Biochemist: This site on the Planctomycetota arginine repressor is largely strand surface, mixing greasy side chains and glycines with charged groups. How does a helical minibinder displace water there without stranding a charge?

The target: MIPKAERQKVLLTIVRNHRPANQHEIVALMRRSGWKVTQASVSRDVHELGVVKANGHYAVLNDLPAGPASAAAAEQAQRMRGLITGASAVGSHLLVVRTVVGAASTVAAAVDDQHLREAVGTLAGDDTIFVAVRSRTAQTRVLNVLRSWMR

The starting binder: HKSKKEKKREIKKFIRFFKKLKKLRKFLKDVLEEEKEDEKDGDDGKEDIKEIKKILQILKRLAKKNLRKMAKRGGISKKIIIKLRKIIKSS

Predicted structure:
Amino acid sequence: MIPKAERQKVLLTIVRNHRPANQHEIVALMRRSGWKVTQASVSRDVHELGVVKANGHYAVLNDLPAGPASAAAAEQAQRMRGLITGASAVGSHLLVVRTVVGAASTVAAAVDDQHLREAVGTLAGDDTIFVAVRSRTAQTRVLNVLRSWMR
Amino acid sequence: HKSKKEKKREIKKFIRFFKKLKKLRKFLKDVLEEEKEDEKDGDDGKEDIKEIKKILQILKRLAKKNLRKMAKRGGISKKIIIKLRKIIKSS
Repeated sequence: MIPKAERQKVLLTIVRNHRPANQHEIVALMRRSGWKVTQASVSRDVHELGVVKANGHYAVLNDLPAGPASAAAAEQAQRMRGLITGASAVGSHLLVVRTVVGAASTVAAAVDDQHLREAVGTLAGDDTIFVAVRSRTAQTRVLNVLRSWMR
Repeated sequence: HKSKKEKKREIKKFIRFFKKLKKLRKFLKDVLEEEKEDEKDGDDGKEDIKEIKKILQILKRLAKKNLRKMAKRGGISKKIIIKLRKIIKSS
């Protein structure tokens, strides 16, 4: 049995050393290194490890230079883009956020990390997040952040 | 197979989930009471009350689903599971 941590370490090495242009290349390079991987498992590892496409190739996000605040917001939105499938307001005190299966807690943590005085808290299932807000104004602000992560 | 440490960590995740659920349900119930008082003074609160009630039912179903998952995994006493069921039903 090949541990997940060892597989992910190899993936990071491949991304750093080979600068692959697409996930198919990552799969091929991992298989040449003797790892049994699928496109789905590579896609999940890419997402979990903060591997992003920049300048026409995959790179590790933490290796990229720190940018201005708007660049940090754009990188957050890029990390969240594939995870959120919907966001809607319900009344004036709740948001319902839909995610791909398994992503809800990651997205909920990102919402909590906004440290918005607007959000009272979150509750995550497997594919659904409930976000409690203090007011309609707070609801709108949080919804705008979520929608910026979807674009 | 899962270690004792991994099972304990999973149980903690379920307990944290129910604590967050209880907090969220209490918040929404408090909002619901505020909206009912506002409805007496105006006429725009009816849709918010309806939506909040719908969400409370969804949260109740989610709590039951997660409790069933926790009960099937084992490692948690029947006393705790029964106590959580009562909290979910009474909320």

Structural biologist: Every structure and outcome here is predicted by computer, with no experimental check. The starting binder, our first template, has no reliable placement on the target.

Biochemist: Imagine it differs only by F17→L/I55→Y, in helices 1 and 2 respectively. How does the expected affinity compare?

Structural biologist: Neither original residue has contacts I can trust. Predicted affinity is lower, so the template stays. This design cannot be placed reliably either, leaving the cause unclear.

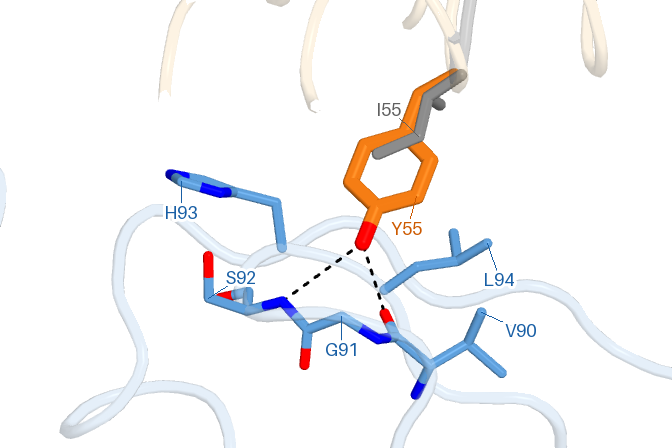
I55→Y superimposed near target V90, H93 and L94, with the old side chain gray, the new orange and target residues blue. Each close-up shows one of several predicted models, with close polar atoms joined by dashes; the text counts only contacts that most of the models share.

Biochemist: I can only afford improvements. Does L21→F/L28→M/I58→K qualify?

Structural biologist: The leucines sit in helix 1 and I58 in helix 2, all without assignable partners. It qualifies: predicted binding rises, and this becomes the template. F21 now rests against target L123, M28 grazes target H93, and K58 lies on target F130. Added nonpolar contact may settle the binder, though no single change can claim the credit.

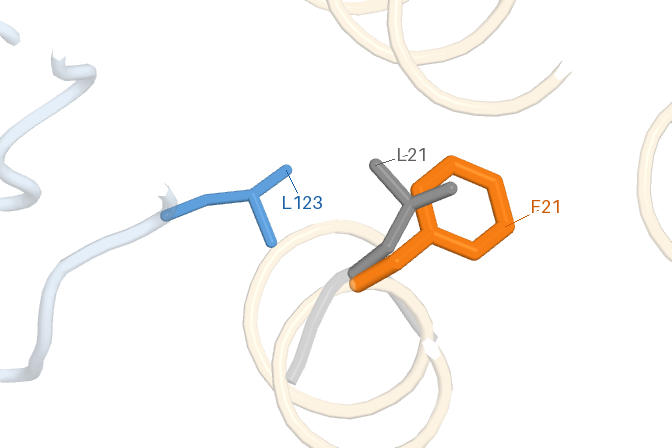
L21→F superimposed beside target L123.

Biochemist: Is E51→Q, in helix 2, predicted to make it a weaker binder?

Structural biologist: E51 only brushes target V90. The prediction is a stronger binder, so we keep the change. Q51 sits more fully against V90, probably because a neutral amide is easier than a carboxylate to hold beside a greasy side chain.

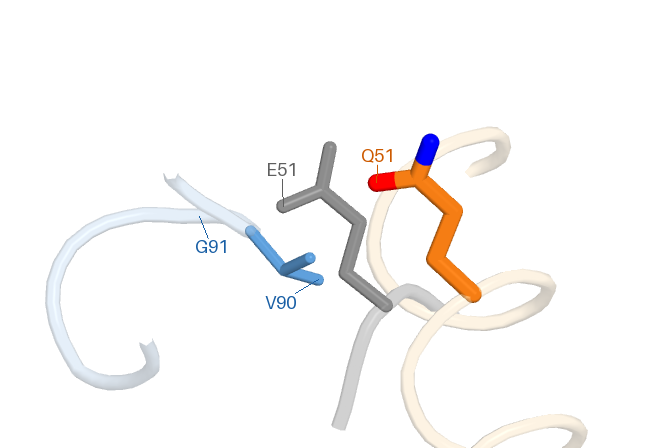
E51→Q near target V90 and G91.

Biochemist: True or false: F21→L/L59→Q/L62→Q is predicted to bind less tightly than the template.

Structural biologist: F21 touches target L123; in helix 2, L59 meets target F130, and L62 covers target L123, G125 and F130. The statement holds: predicted binding is far weaker, and the template stays. No dependable placement remains, plausibly because smaller or polar side chains break up a hydrophobic cluster.

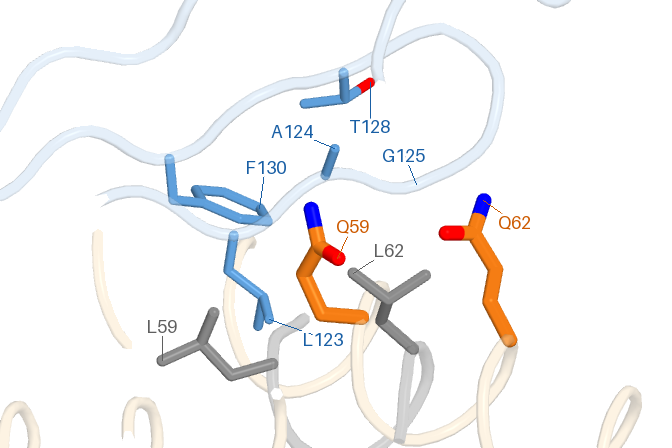
L62→Q and L59→Q superimposed near target L123, G125 and F130.

Biochemist: Is F27→W/V31→Y/D48→H likely to be harmful?

Structural biologist: In helix 1, F27 nestles among target H93, V120, A132, V133 and R134, and V31 also meets H93. D48, in helix 2, has no consistent partner. The set is predicted to be harmful, so we leave it. Y31 hydrogen-bonds to H93 and reaches target L94, and H48 meets target G91. But W27 loses V133 and R134, while binder L24 loses target L123 and A132. The larger rings may prop helix 1 away.

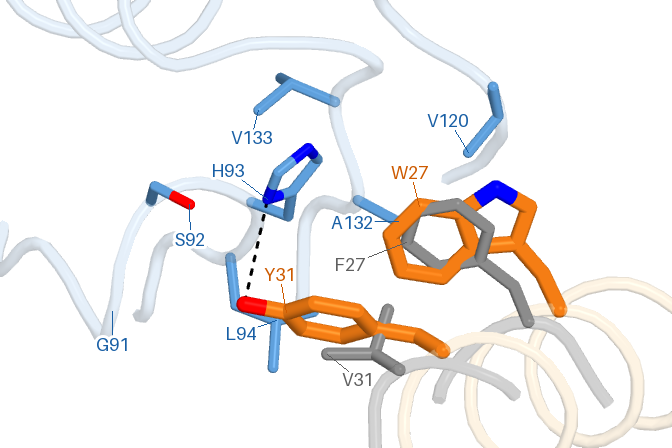
F27→W and V31→Y near target H93, L94, V120 and A132.

Biochemist: Suppose the only difference is L62→W. What happens to the predicted affinity?

Structural biologist: L62 lies over target L123, G125 and F130. Modelled affinity is higher, and W62 joins the template. It keeps those partners and adds target A124 and T128, although binder I55 loses target L94. A broad indole probably suits the backbone exposed around alanine and glycine.

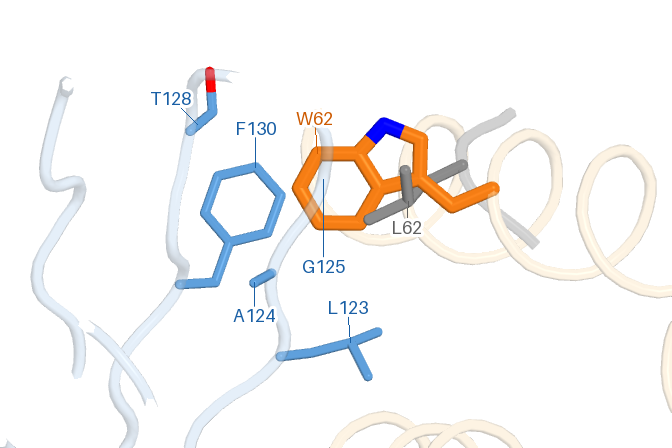
L62→W with target L123, A124, G125, T128 and F130.

Biochemist: Does K12→A earn a place in my budget?

Structural biologist: K12, in helix 1, makes no lasting target contact. Predicted binding goes down, so we keep lysine. A12 has no partner either, and binder L59 even gains target L123; the contacts don't explain the loss.

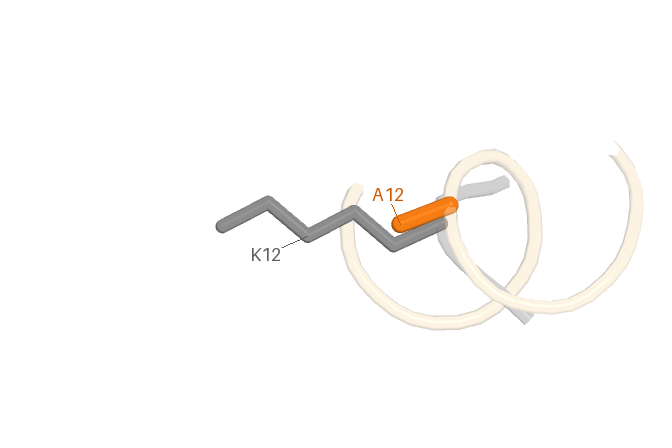
K12→A, with no target residue near enough to draw.

Biochemist: Is F27→V/K65→E expected to weaken the binder?

Structural biologist: F27 occupies the patch around target V120 and A132, while K65, in helix 2, forms a salt bridge with target D126. Yes, it is predicted to be much weaker, and we drop it. Its placement becomes uncertain. Valine may underfill the patch, and glutamate may repel D126.

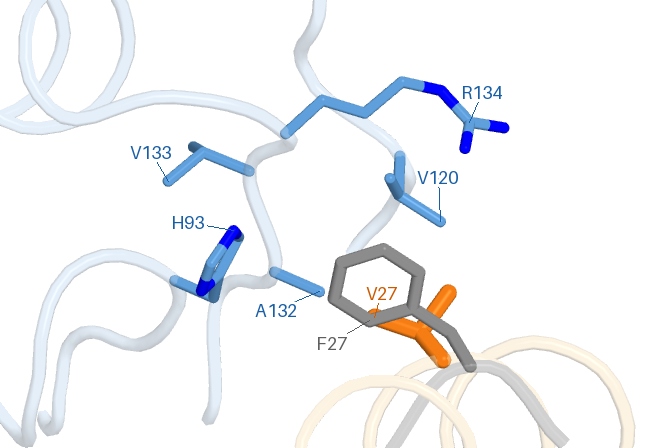
F27→V superimposed near target H93, V120 and A132.

Biochemist: True or false: F27→L/D48→Y is predicted to loosen binding.

Structural biologist: F27 holds that same patch, and D48 now skims target V90 and G91. True, by a large predicted margin, so the template stands. There is no trustworthy arrangement to inspect. Leucine may be a poor substitute for the flat ring, but the tyrosine could also contribute.

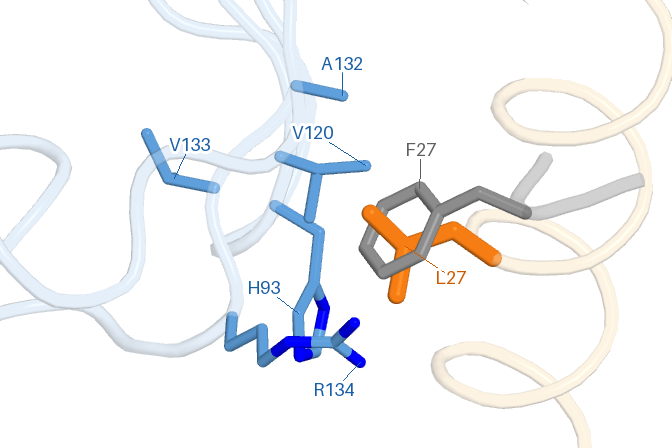
F27→L superimposed near target H93, A132 and R134.

Biochemist: Is D48→F/L59→A likely to hurt?

Structural biologist: D48 lightly meets target V90 and G91, and L59 leans on target F130. It is expected to hurt badly, so neither change stays. The binder again lacks a clear placement. Alanine could leave a gap over F130, or phenylalanine could crowd the edge of the site.

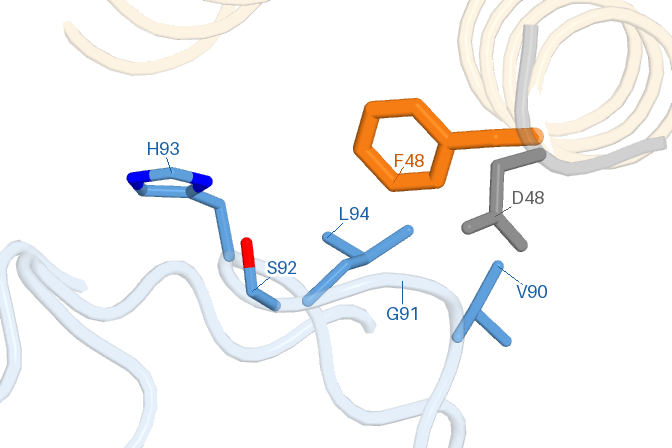
D48→F near target V90, G91 and H93.

Biochemist: Picture the template with just R16→N/L59→M. How does it compare?

Structural biologist: R16, in helix 1, has no regular partner, while L59 touches target F130. Computed affinity is higher, making this the template. M59 spans target L123 and F130, and binder L24 gains target G121, T122 and F130. Flexible methionine may let the helices seat more closely. N16 makes no lasting contact, but I cannot exclude a contribution.

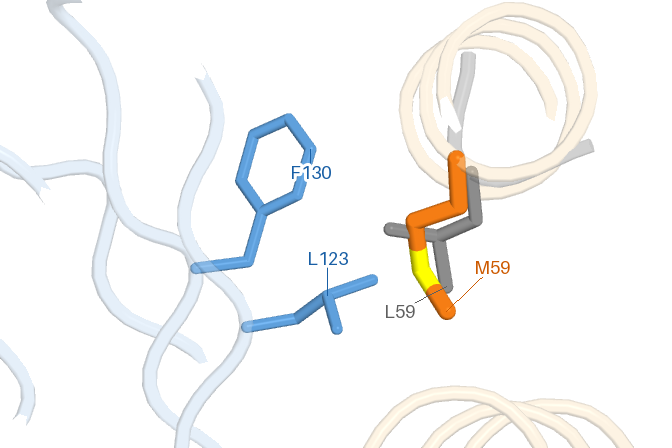
L59→M superimposed beside target L123 and F130.

Biochemist: Is D48→E worth paying for?

Structural biologist: D48 still just grazes target V90 and G91. Predicted binding is flat, so aspartate stays. E48 rests against G91, but extending the same charge apparently adds little.

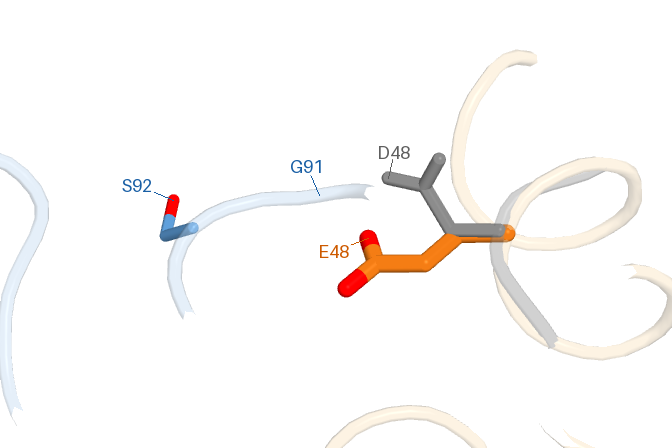
D48→E near target G91 and S92.

Biochemist: Is K12→A/F17→H/K20→N, all in helix 1, expected to give a weaker binder?

Structural biologist: K12 lacks a steady partner, and F17 contacts target L123. K20 forms a salt bridge with target D112 and lies against target T122, hydrogen-bonding to it. The prediction is far weaker binding, so we keep the template. No credible placement survives. Short, neutral asparagine cannot replace that salt bridge, a plausible cause, though K12→A is already unfavorable alone.

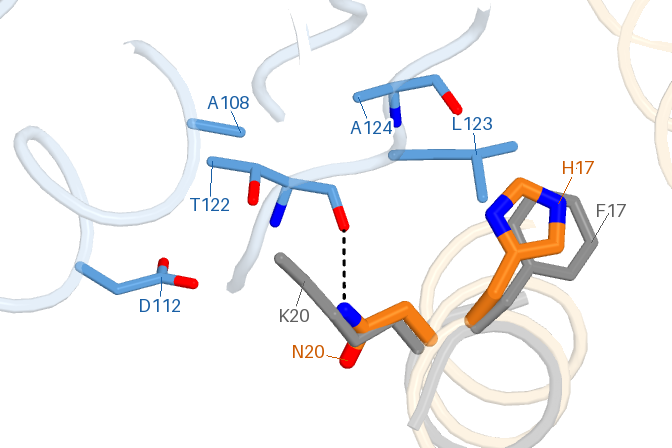
K20→N and F17→H near target D112, T122 and L123.

Biochemist: True or false: M28→L/D41→Q/W62→E is expected to bind less tightly.

Structural biologist: M28 touches target L94, the loop residue D41 brushes target M1 and I2, and W62 covers the patch around target G125. True: modelled binding drops sharply, and the design is set aside. L28 keeps L94, Q41 has no stable partner, and E62 retains only target F130. The binder shifts: its F17, I55 and K69 pick up target A124, L94 and D126 respectively, while its K20 loses target T122. Replacing a broad ring with a charge on a greasy surface is the likeliest cause.

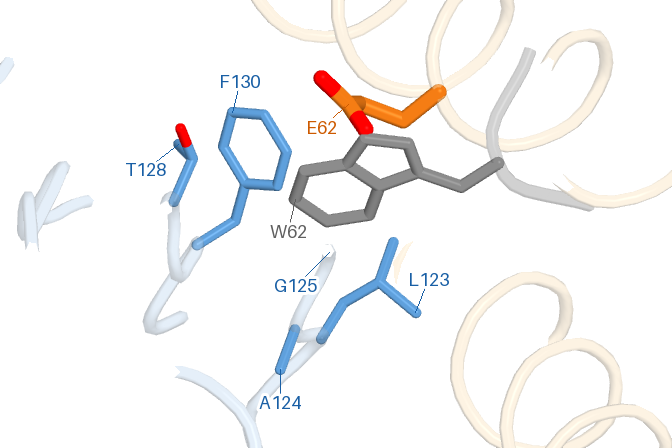
W62→E near target L123, G125 and F130.

Biochemist: Is F17→H alone likely to do harm?

Structural biologist: F17 sits against target L123. The change is predicted to be neutral, and the template stays. H17 keeps that contact and hydrogen-bonds to the backbone of target A124, while binder K58 no longer sits near the like charge of target R98. The cost of dehydrating histidine may offset those gains. This points toward K20→N and K12→A in the earlier triple change.

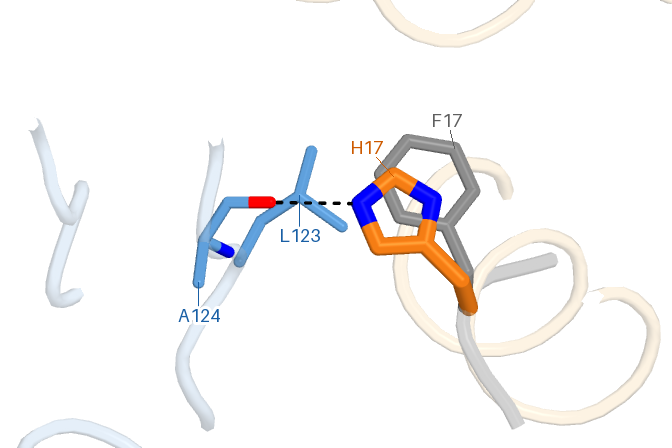
F17→H beside target L123 and A124.

Biochemist: Imagine only I11→L/M28→L, both in helix 1. Where does the computed affinity land?

Structural biologist: I11 has no persistent contact, and M28 meets target L94. Predicted affinity is comparable, so neither is adopted. L11 remains unengaged, L28 keeps L94, and binder I55 regains it. Either hydrophobic side chain seems adequate at 28, which strengthens the suspicion of W62→E earlier.

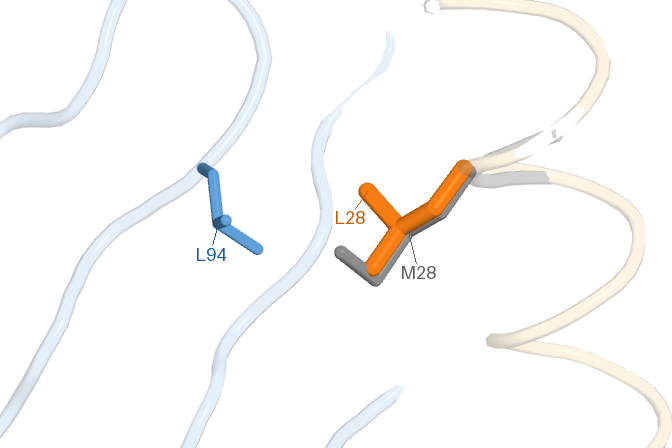
M28→L beside target L94.

Biochemist: Which design comes out best overall?

Structural biologist: The one carrying R16→N/L21→F/L28→M/E51→Q/I58→K/L59→M/L62→W. It has a confidently modelled interface and is predicted to bind far better than the start.

Its sequence: HKSKKEKKREIKKFINFFKKFKKLRKFMKDVLEEEKEDEKDGDDGKEDIKQIKKILQKMKRWAKKNLRKMAKRGGISKKIIIKLRKIIKSS

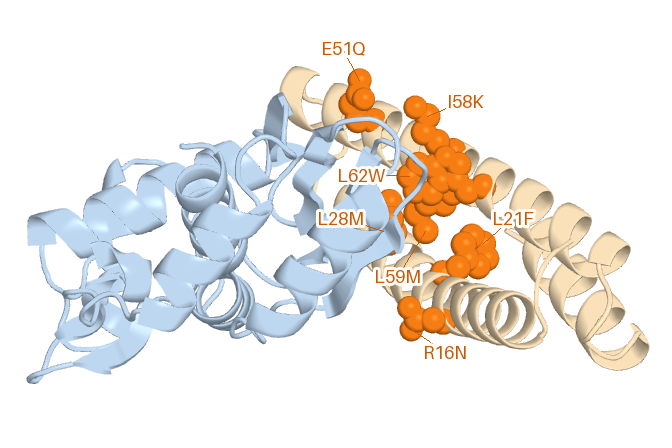
The whole final complex, with the target pale blue, the binder pale orange and side chains differing from the start as orange spheres.

Biochemist: So what does this target want from a binder?

Structural biologist: The predictions favor hydrophobic cover over target L123 and F130, supplied by binder F21, L24, I55, M59 and a broad tryptophan at 62. They favor phenylalanine at binder 27, against target H93, V120 and A132, and neutral glutamine over glutamate at 51, beside target V90. Around this core, binder K20 and D38 pair with target D112 and K4, and binder K23 hydrogen-bonds to the V120 backbone. Binder positions 17, 28 and 48 tolerate similarly shaped replacements.

The predictions disfavor small or polar side chains at binder 59 and 62, resizing F27, and giving up K20, although those lessons come from combined changes. They also favor keeping binder K12, despite its lack of steady contact.